# Fitting a minibinder to a DUF7344 domain-containing protein

How can one small protein cover a greasy surface and also satisfy the charges beside it? Nonpolar side chains gain from being hidden from water, while charged ones resist burial unless they find a partner. Our target, a DUF7344 domain-containing protein from Halovivax, posed both problems at a mostly helical site, where a tryptophan, leucines and valines lay alongside acidic and basic residues.

The target sequence: MPETVVDGDGSTVWRLLGEPRRHHVLRHLDDTGETTTADLSRAITEYCDGDDEQVRLALRHVDVPKLADADVLEYDPERDRIEPTPRVETLCAVLDAVDERLE

The starting minibinder, 91 residues long: SLLELYEELIKRNPKYPKAIYYLAVLAYLLVRPGGSENQDEVVEKMLKEKIPQVIEEQRENERIIEEYLEEEEEGSSSKKKKKKKKKKKKR

In silico complex, binder last:
Amino acid sequence: MPETVVDGDGSTVWRLLGEPRRHHVLRHLDDTGETTTADLSRAITEYCDGDDEQVRLALRHVDVPKLADADVLEYDPERDRIEPTPRVETLCAVLDAVDERLE
Amino acid sequence: SLLELYEELIKRNPKYPKAIYYLAVLAYLLVRPGGSENQDEVVEKMLKEKIPQVIEEQRENERIIEEYLEEEEEGSSSKKKKKKKKKKKKR
């Protein structure tokens, strides 16, 4: 089954949500909207494995680029500005559905 | 049988139990039962195919992060050594 389709078969959802740090990213974006990498890092570090620097580097070099490539957020590196797209709400609905099953 | 698959995946990838568990639950949410296949078999096939891919991607990402950490430690170690204590010339 092809995995490159962004929306059809759930492959993108699997790859994005397979990293628990990204669950916290999505929740924060859904909650606050526009943000910066610095604010995002401060908001989620206590919930993630690793220290401040590991989380910051992961966001900057792994998570934000991957989420931008998947059109989940728009990133302007010159201004350090992150804007969510409607896919954030969609992915958070998936997170909610999973959380209900975990209960 | 799904429990056996979960235990096998954890055994082979002991650093990622939360991710594997989450993806298993997610697979049940994403799988639409076909008329002829039961949901457990479809989920099992999906987990066997896709979980190794996700874990390999996570391992690669961890290597990338570690490389950046080493670069910053070298620079930070140099700066941290005496940056704030280097008898600052006043400006």

Every structure and every verdict on binding here was computed, not measured. Each variant was made from the best design up to that point, which I'll call the parent, and compared with it.

At the outset, the binder's second helix lay against the target's Val98 and its neighbours. Its third helix ran past the target's Arg15 and Lys66 toward Glu53, and both helices touched the target's Trp14.

## The Trp14 face and its surroundings

We began with asparagine in place of Leu30, on the binder's second helix, and tyrosine in place of Ile51, on its third. Computed binding went down sharply. Leu30 had rested on the target's Trp14, which Ile51 only grazed, and the variant could not be placed on the target with confidence. A polar amide may have been a poor cover for the ring, or the tyrosine too bulky, but the two effects could not be separated.

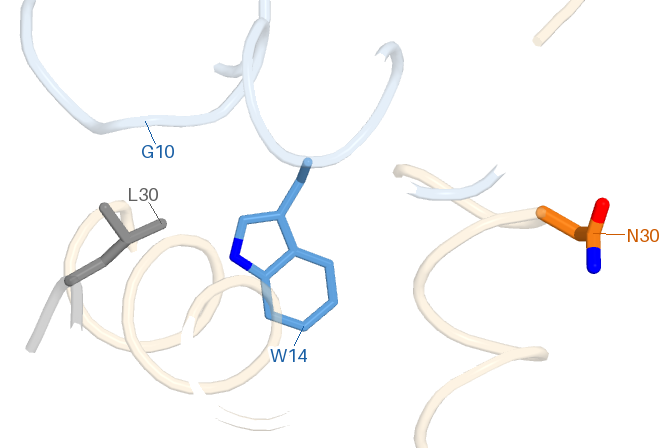
Asparagine in place of Leu30, overlaid on the parent's pose near the target's Gly10 and Trp14, with the old side chain gray, the new one orange and target residues blue. Here and below, any dashes link polar atoms that lie close in one sampled model; a bond that most other predictions lack is treated as absent in the text.

Glutamate in place of Ser78, in a binder loop, left predicted binding essentially unchanged. Neither side chain made lasting contact with the target, and the parent stayed.

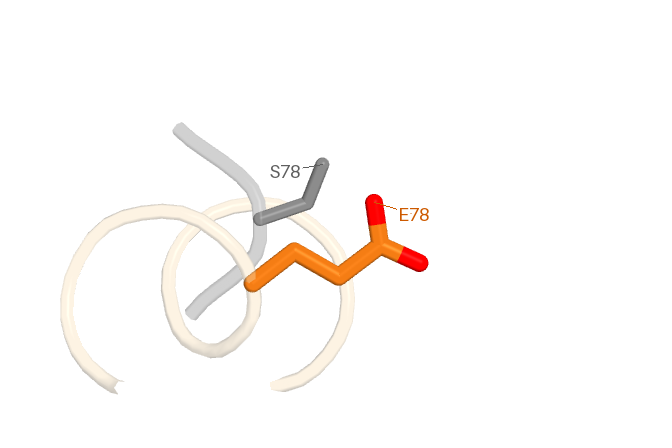
Glutamate in place of Ser78, with the parent overlaid on the new pose and no target residue nearby.

Next came isoleucine in place of Tyr22 and lysine in place of Leu26, both on the second helix. This variant ranked worse. Tyr22 had lain against the target's His23, Leu95 and Val98, and Leu26 against its Val13 and Val98. No reliable pose emerged, so I can only suggest that losing a ring, adding a positive charge, or both suited this largely nonpolar patch poorly.

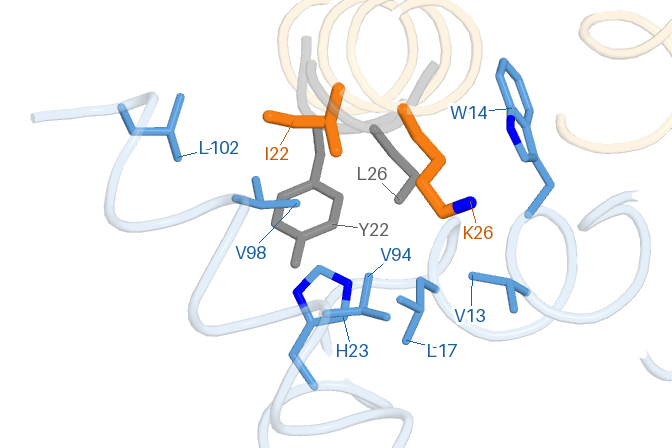
Isoleucine in place of Tyr22 and lysine in place of Leu26, overlaid on the parent's pose near the target's Val13, Trp14, His23 and Val98.

On the third helix, isoleucine in place of Lys50 came with aspartate in place of Asn61. Predicted binding improved, and this became the parent. Ile50 kept the contact with the target's Trp14, now without a charge. Asp61 stayed against the target's Val62 and added a salt bridge to Lys66, which a neutral amide cannot form. Either change could explain the gain. Elsewhere, the binder's Val54 and Glu57 settled against the target's Arg15, while Leu26 and Leu47 lost touch with the target's Val13 and Trp14, respectively.

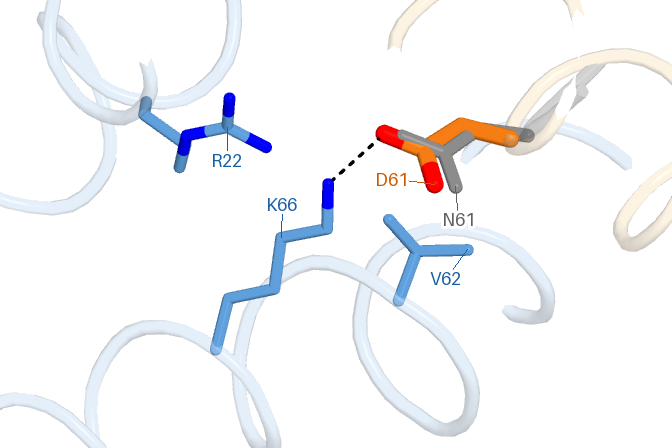
Aspartate in place of Asn61, with the target's Arg22, Val62 and Lys66.

## The Val98 patch and the Glu53 edge

With glycine in place of Tyr22 and asparagine in place of Leu26, the design scored below its parent. The tyrosine had reached the target's Leu17, His23 and Val98, whereas glycine merely brushed Trp14. Asn26 still met that tryptophan, but the binder shifted, its Leu29 leaving the target's Ala97 and Val98 and its Met46 leaving Trp14. Glycine has no side chain and tends to loosen helices, which made it a plausible, though unproven, cause.

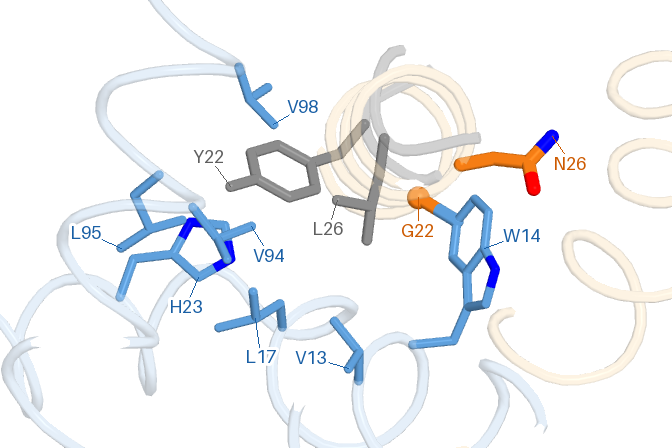
Glycine in place of Tyr22 and asparagine in place of Leu26, with target residues including Trp14, Leu17, His23 and Val98.

What about glutamate in place of Leu26, on its own? It ranked about level with the parent and was not kept. Leucine had touched the target's Trp14, and glutamate touched Trp14, Leu17 and Val94, perhaps through its methylene groups. Meanwhile, the binder's Ala27 and Val54 lost contact with the tryptophan. So position 26 tolerated at least one charged residue, hinting that position 22 had mattered more in the earlier pairs.

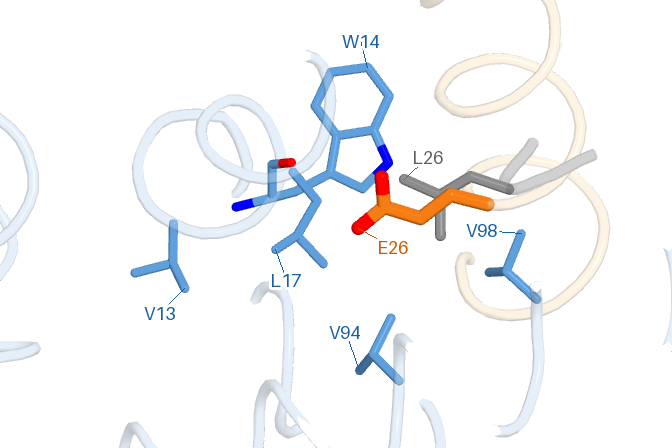
Glutamate in place of Leu26, with the target's Val13, Trp14, Leu17, Val94 and Val98.

Arginine in place of Tyr21, on the second helix, and glutamate in place of Leu69, on the third, made no real difference to computed binding. Arg21 retained the contact with the target's Leu102 and added a hydrogen bond to its backbone. Leu69 had leaned on the target's Glu53, Gln54 and Leu57; Glu69 formed a hydrogen bond to Gln54 but sat near the target's acidic Asp51 and Glu53. The new bonds and the repulsion may have cancelled, and neither change was kept.

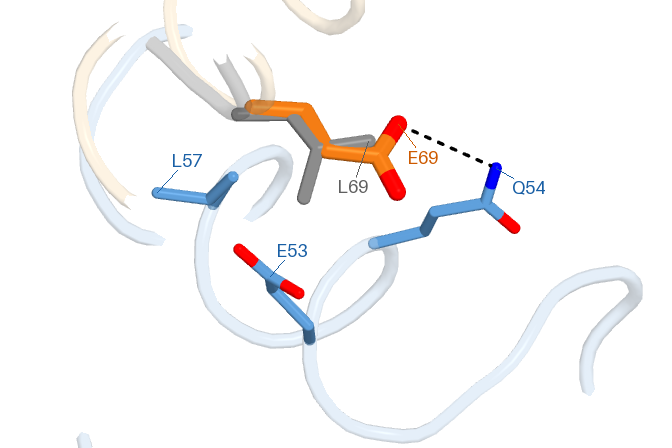
Glutamate in place of Leu69, with the target's Glu53, Gln54 and Leu57.

Then came phenylalanine in place of Tyr22 and arginine in place of Leu69. Computed binding went up, and both were carried forward. Phe22 held the tyrosine's contacts with the target's Leu17, His23 and Val98 and added Leu95, so a ring without the hydroxyl seemed to fit well. Arg69 made salt bridges to the target's Asp51 and Glu53 and a hydrogen bond to Gln54, although the binder's Glu72 came off the target's Leu57. Both changes made chemical sense, but neither was tested alone.

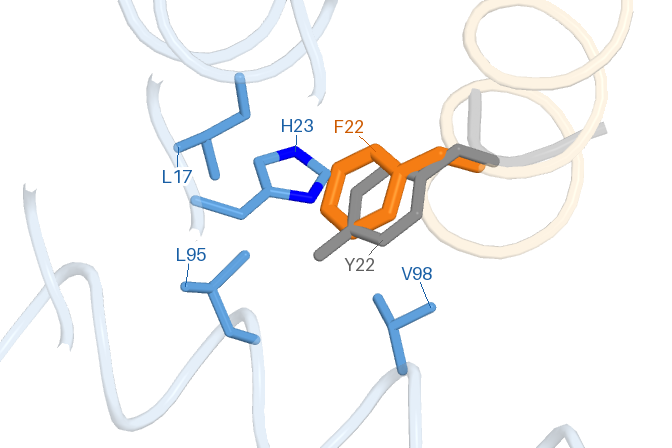
Phenylalanine in place of Tyr22, with the target's Leu17, His23, Leu95 and Val98.

## The periphery and the residues around Trp14

Glutamine in place of Glu60, on the third helix, scored about the same as the parent and was set aside. Neither residue engaged the target steadily, so the charge probably mattered little, and a new contact between the binder's Leu30 and the target's Met1 brought no evident gain.

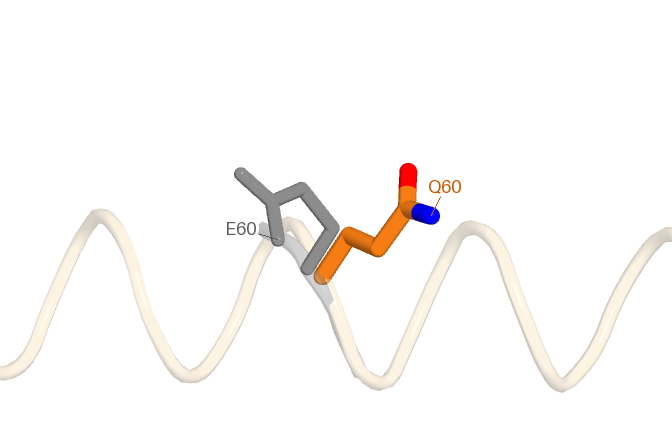
Glutamine in place of Glu60, with no target residue close enough to show.

Glutamate in place of Ser78 came up again, now in this parent, and predicted binding was again about unchanged. The loop position still had no stable partner on the target, and serine stayed.

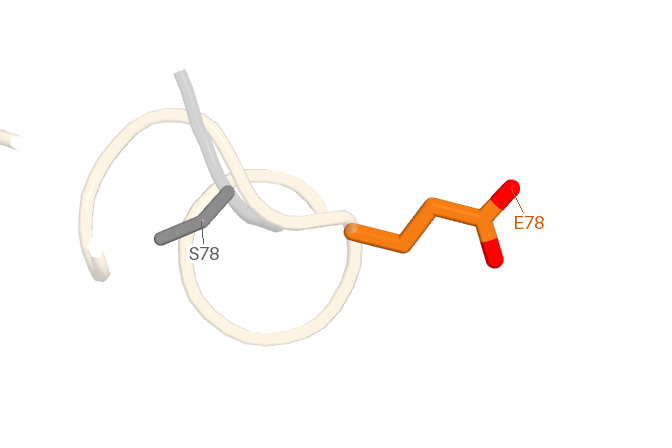
Glutamate in place of Ser78, with the parent superimposed on the variant's pose and no target residue in range.

With methionine in place of Leu23, on the second helix, the ranking hardly moved. Leucine had touched the target's Trp14 and Gly18, while methionine touched only Trp14, and the binder's Ala27 slipped off that ring. One nonpolar side chain apparently stood in for another, and the parent was retained.

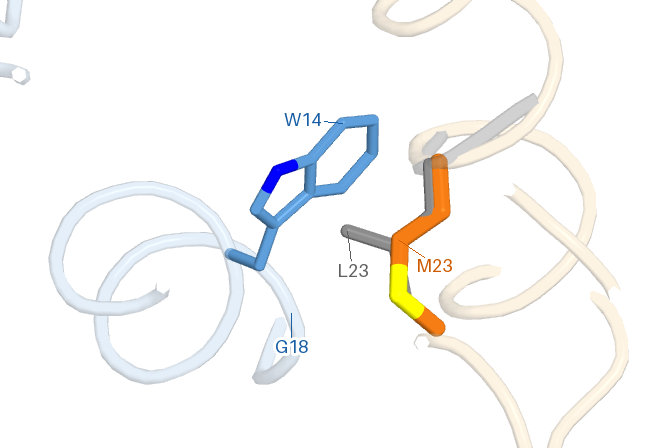
Methionine in place of Leu23, with the target's Trp14 and Gly18.

With isoleucine in place of Met46, on the third helix, the design ranked better and became the parent. Both residues lay against the target's Trp14, so the contacts alone did not explain the result. One possibility is that the stiffer, branched side chain gave up less freedom when it settled against the ring.

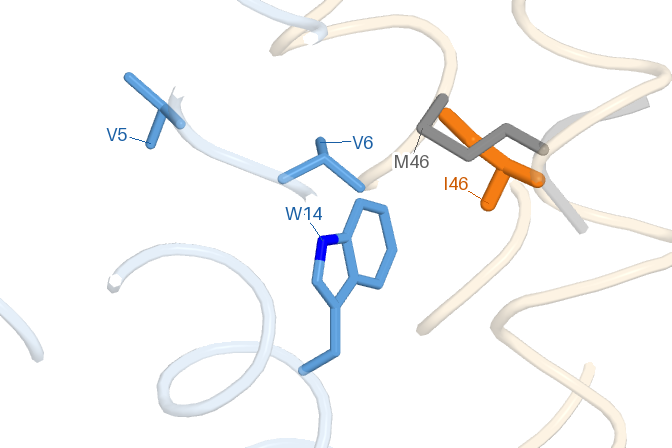
Isoleucine in place of Met46, with the target's Val5, Val6 and Trp14.

Methionine in place of Phe22, together with proline in place of Ile46, greatly reduced predicted binding. The binder moved, and Met22 met the target's Trp14 and Gly18 instead of Leu17, His23, Leu95 and Val98. Pro46 still touched the tryptophan, but the binder's Gln58 lost the target's Glu19. Proline lacks the backbone hydrogen that a helix uses for bonding, so a distorted helix, the missing ring, or both could have been responsible.

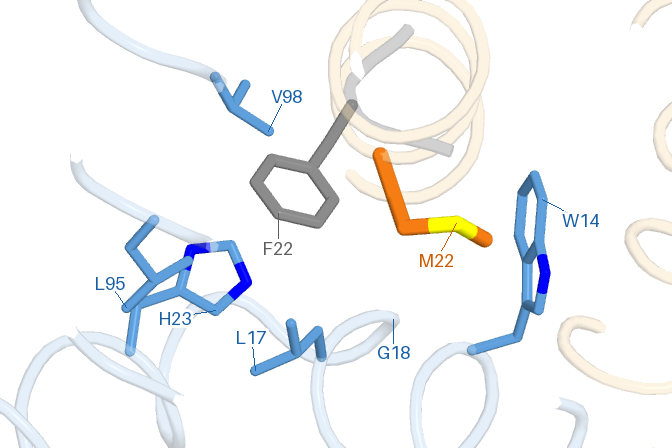
Methionine in place of Phe22, with the target's Trp14, Leu17, Gly18, His23, Leu95 and Val98.

Alanine in place of Pro33, in the loop between the two contacting helices, scored roughly level with the parent and was dropped. Neither residue held on to the target, and an added contact from the binder's Val54 to the target's Gly18 seemed to count for little.

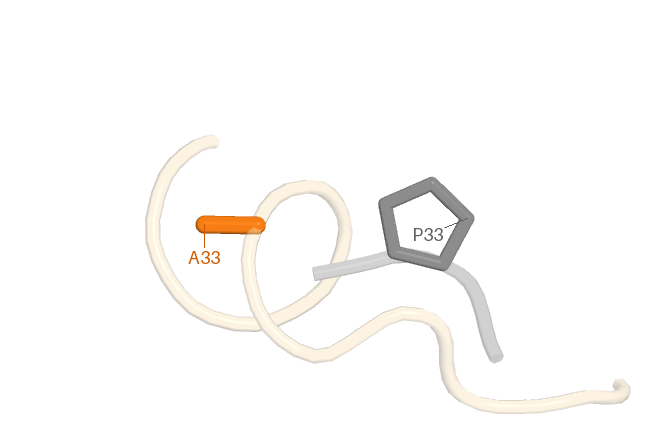
Alanine in place of Pro33, with the parent overlaid on the new pose and no target residue nearby.

## Around Gly18 and along the third helix

Proline in place of Tyr21 was paired with asparagine in place of Gln58, and computed binding went down. Pro21 scarcely reached the target's Leu102, which tyrosine had covered, and may have strained the second helix. The shorter Asn58 preserved the hydrogen bond to the backbone of the target's Gly18 but lost the contact with Glu19. Either loss could have mattered, and small rearrangements nearby did not make up the difference.

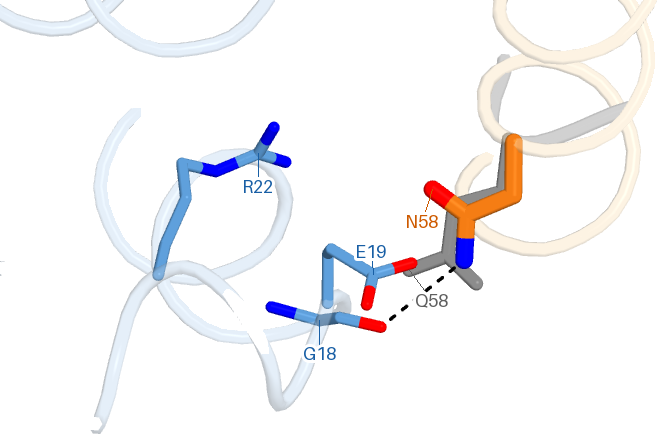
Asparagine in place of Gln58, with the target's Gly18, Glu19 and Arg22.

A variant with aspartate in place of Val31 and isoleucine in place of Val54 scored far below the parent. Position 31, on the second helix, had no persistent target contact either way. Val54 had touched the target's Trp14 and Arg15, whereas Ile54 touched only Trp14, in a displaced pose. The extra carbon may have crowded the interface, or aspartate may have unsettled the binder's own fold; the contacts could not tell us which.

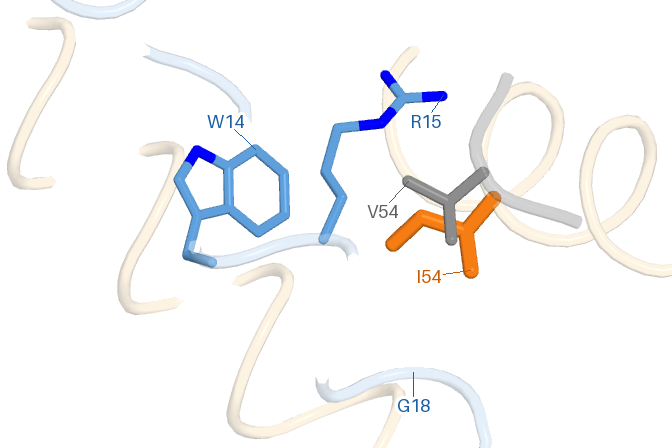
Isoleucine in place of Val54, with the target's Trp14, Arg15 and Gly18.

Serine in place of Ala19, on the second helix, improved predicted binding and was carried forward. Alanine had only skimmed the target's Gly18 and Pro20, while serine made a hydrogen bond to the backbone of Gly18. Glycine leaves its backbone accessible, and a small hydroxyl probably took advantage of that. The binder's Leu30 also picked up the target's Met1.

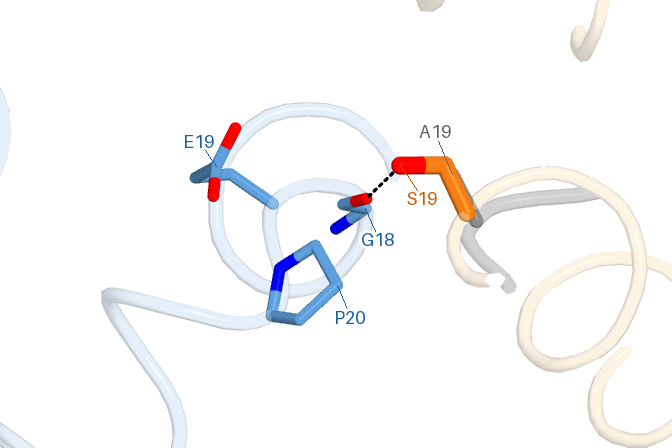
Serine in place of Ala19, with the target's Gly18, Glu19 and Pro20.

Isoleucine in place of Leu30 came with tyrosine in place of Ile65, and the pair ranked worse. Ile30 kept the target's Val6 and Trp14 but traded Met1 for Pro2 and Val5. Tyr65 kept the target's Ala58 but left Val62 for Gln54 and Leu57, and the binder's Arg69 lost its hydrogen bond to that glutamine. The large ring may have intruded on the arginine, though the change at position 30 could also have contributed.

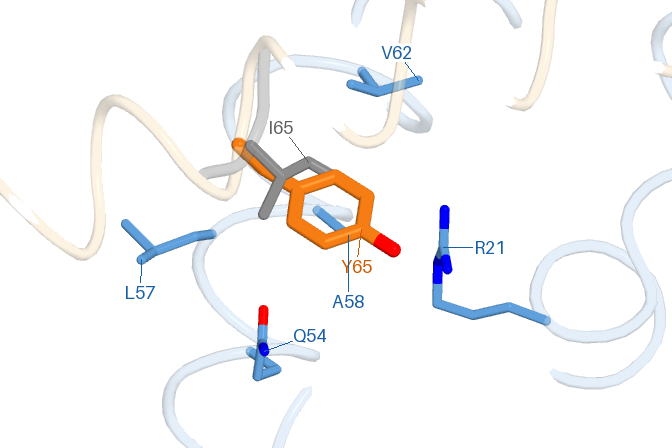
Tyrosine in place of Ile65, with the target's Arg21, Gln54, Leu57, Ala58 and Val62.

Isoleucine in place of Gln53 and arginine in place of Glu73, both on the third helix, left computed binding about where it was. Ile53 gained a contact with the target's Arg15, and Arg73 turned a like-charge approach to the target's Glu53 into a salt bridge, while Leu30 lost the target's Met1. The contacts did not readily explain the flat result, although salt bridges exposed to water often contribute little. Neither change was kept.

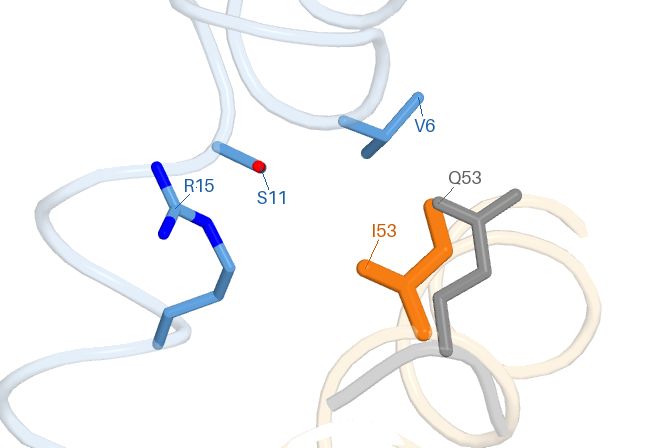
Isoleucine in place of Gln53, with the target's Val6, Ser11 and Arg15.

## The whole interface

The best design carried Ser19, Phe22, Ile46, Ile50, Asp61 and Arg69. It ranked far better than the starting design, and its interface was predicted with confidence.

Its sequence: SLLELYEELIKRNPKYPKSIYFLAVLAYLLVRPGGSENQDEVVEKILKEIIPQVIEEQREDERIIEEYREEEEEGSSSKKKKKKKKKKKKR

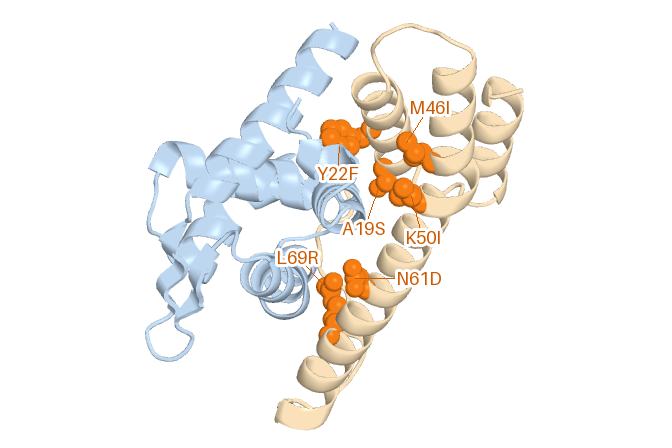
The final complex, with the target pale blue, the binder pale orange and the side chains that differ from the start as orange spheres.

So what did this target want? The predictions favored a nonpolar enclosure for its Trp14, supplied by the binder's Leu23, Leu26, Ala27, Leu30, Ile46, Ile50 and Val54, with isoleucine preferred over methionine at 46 and some latitude at 23 and 26. Over the target's Val98 patch, they favored an aromatic ring at binder position 22, flanked by Tyr21, Val25 and Leu29. Every variant lacking that ring ranked worse, though each carried a second change.

For the polar parts, they favored hydrogen bonds from Ser19 and Gln58 to the backbone of the target's Gly18, an acid at 61 facing the target's Lys66, and a base at 69 facing its Asp51 and Glu53. Of the retained changes, only Ser19 and Ile46 were tested singly.

The predictions argued against proline in the contacting helices, polar replacements at 30 and 31, and extra bulk at 51, 54 and 65, with the caution that all of these came in pairs. Single changes at 33, 60 and 78, which had no steady partner on the target, were expected neither to help nor to hurt.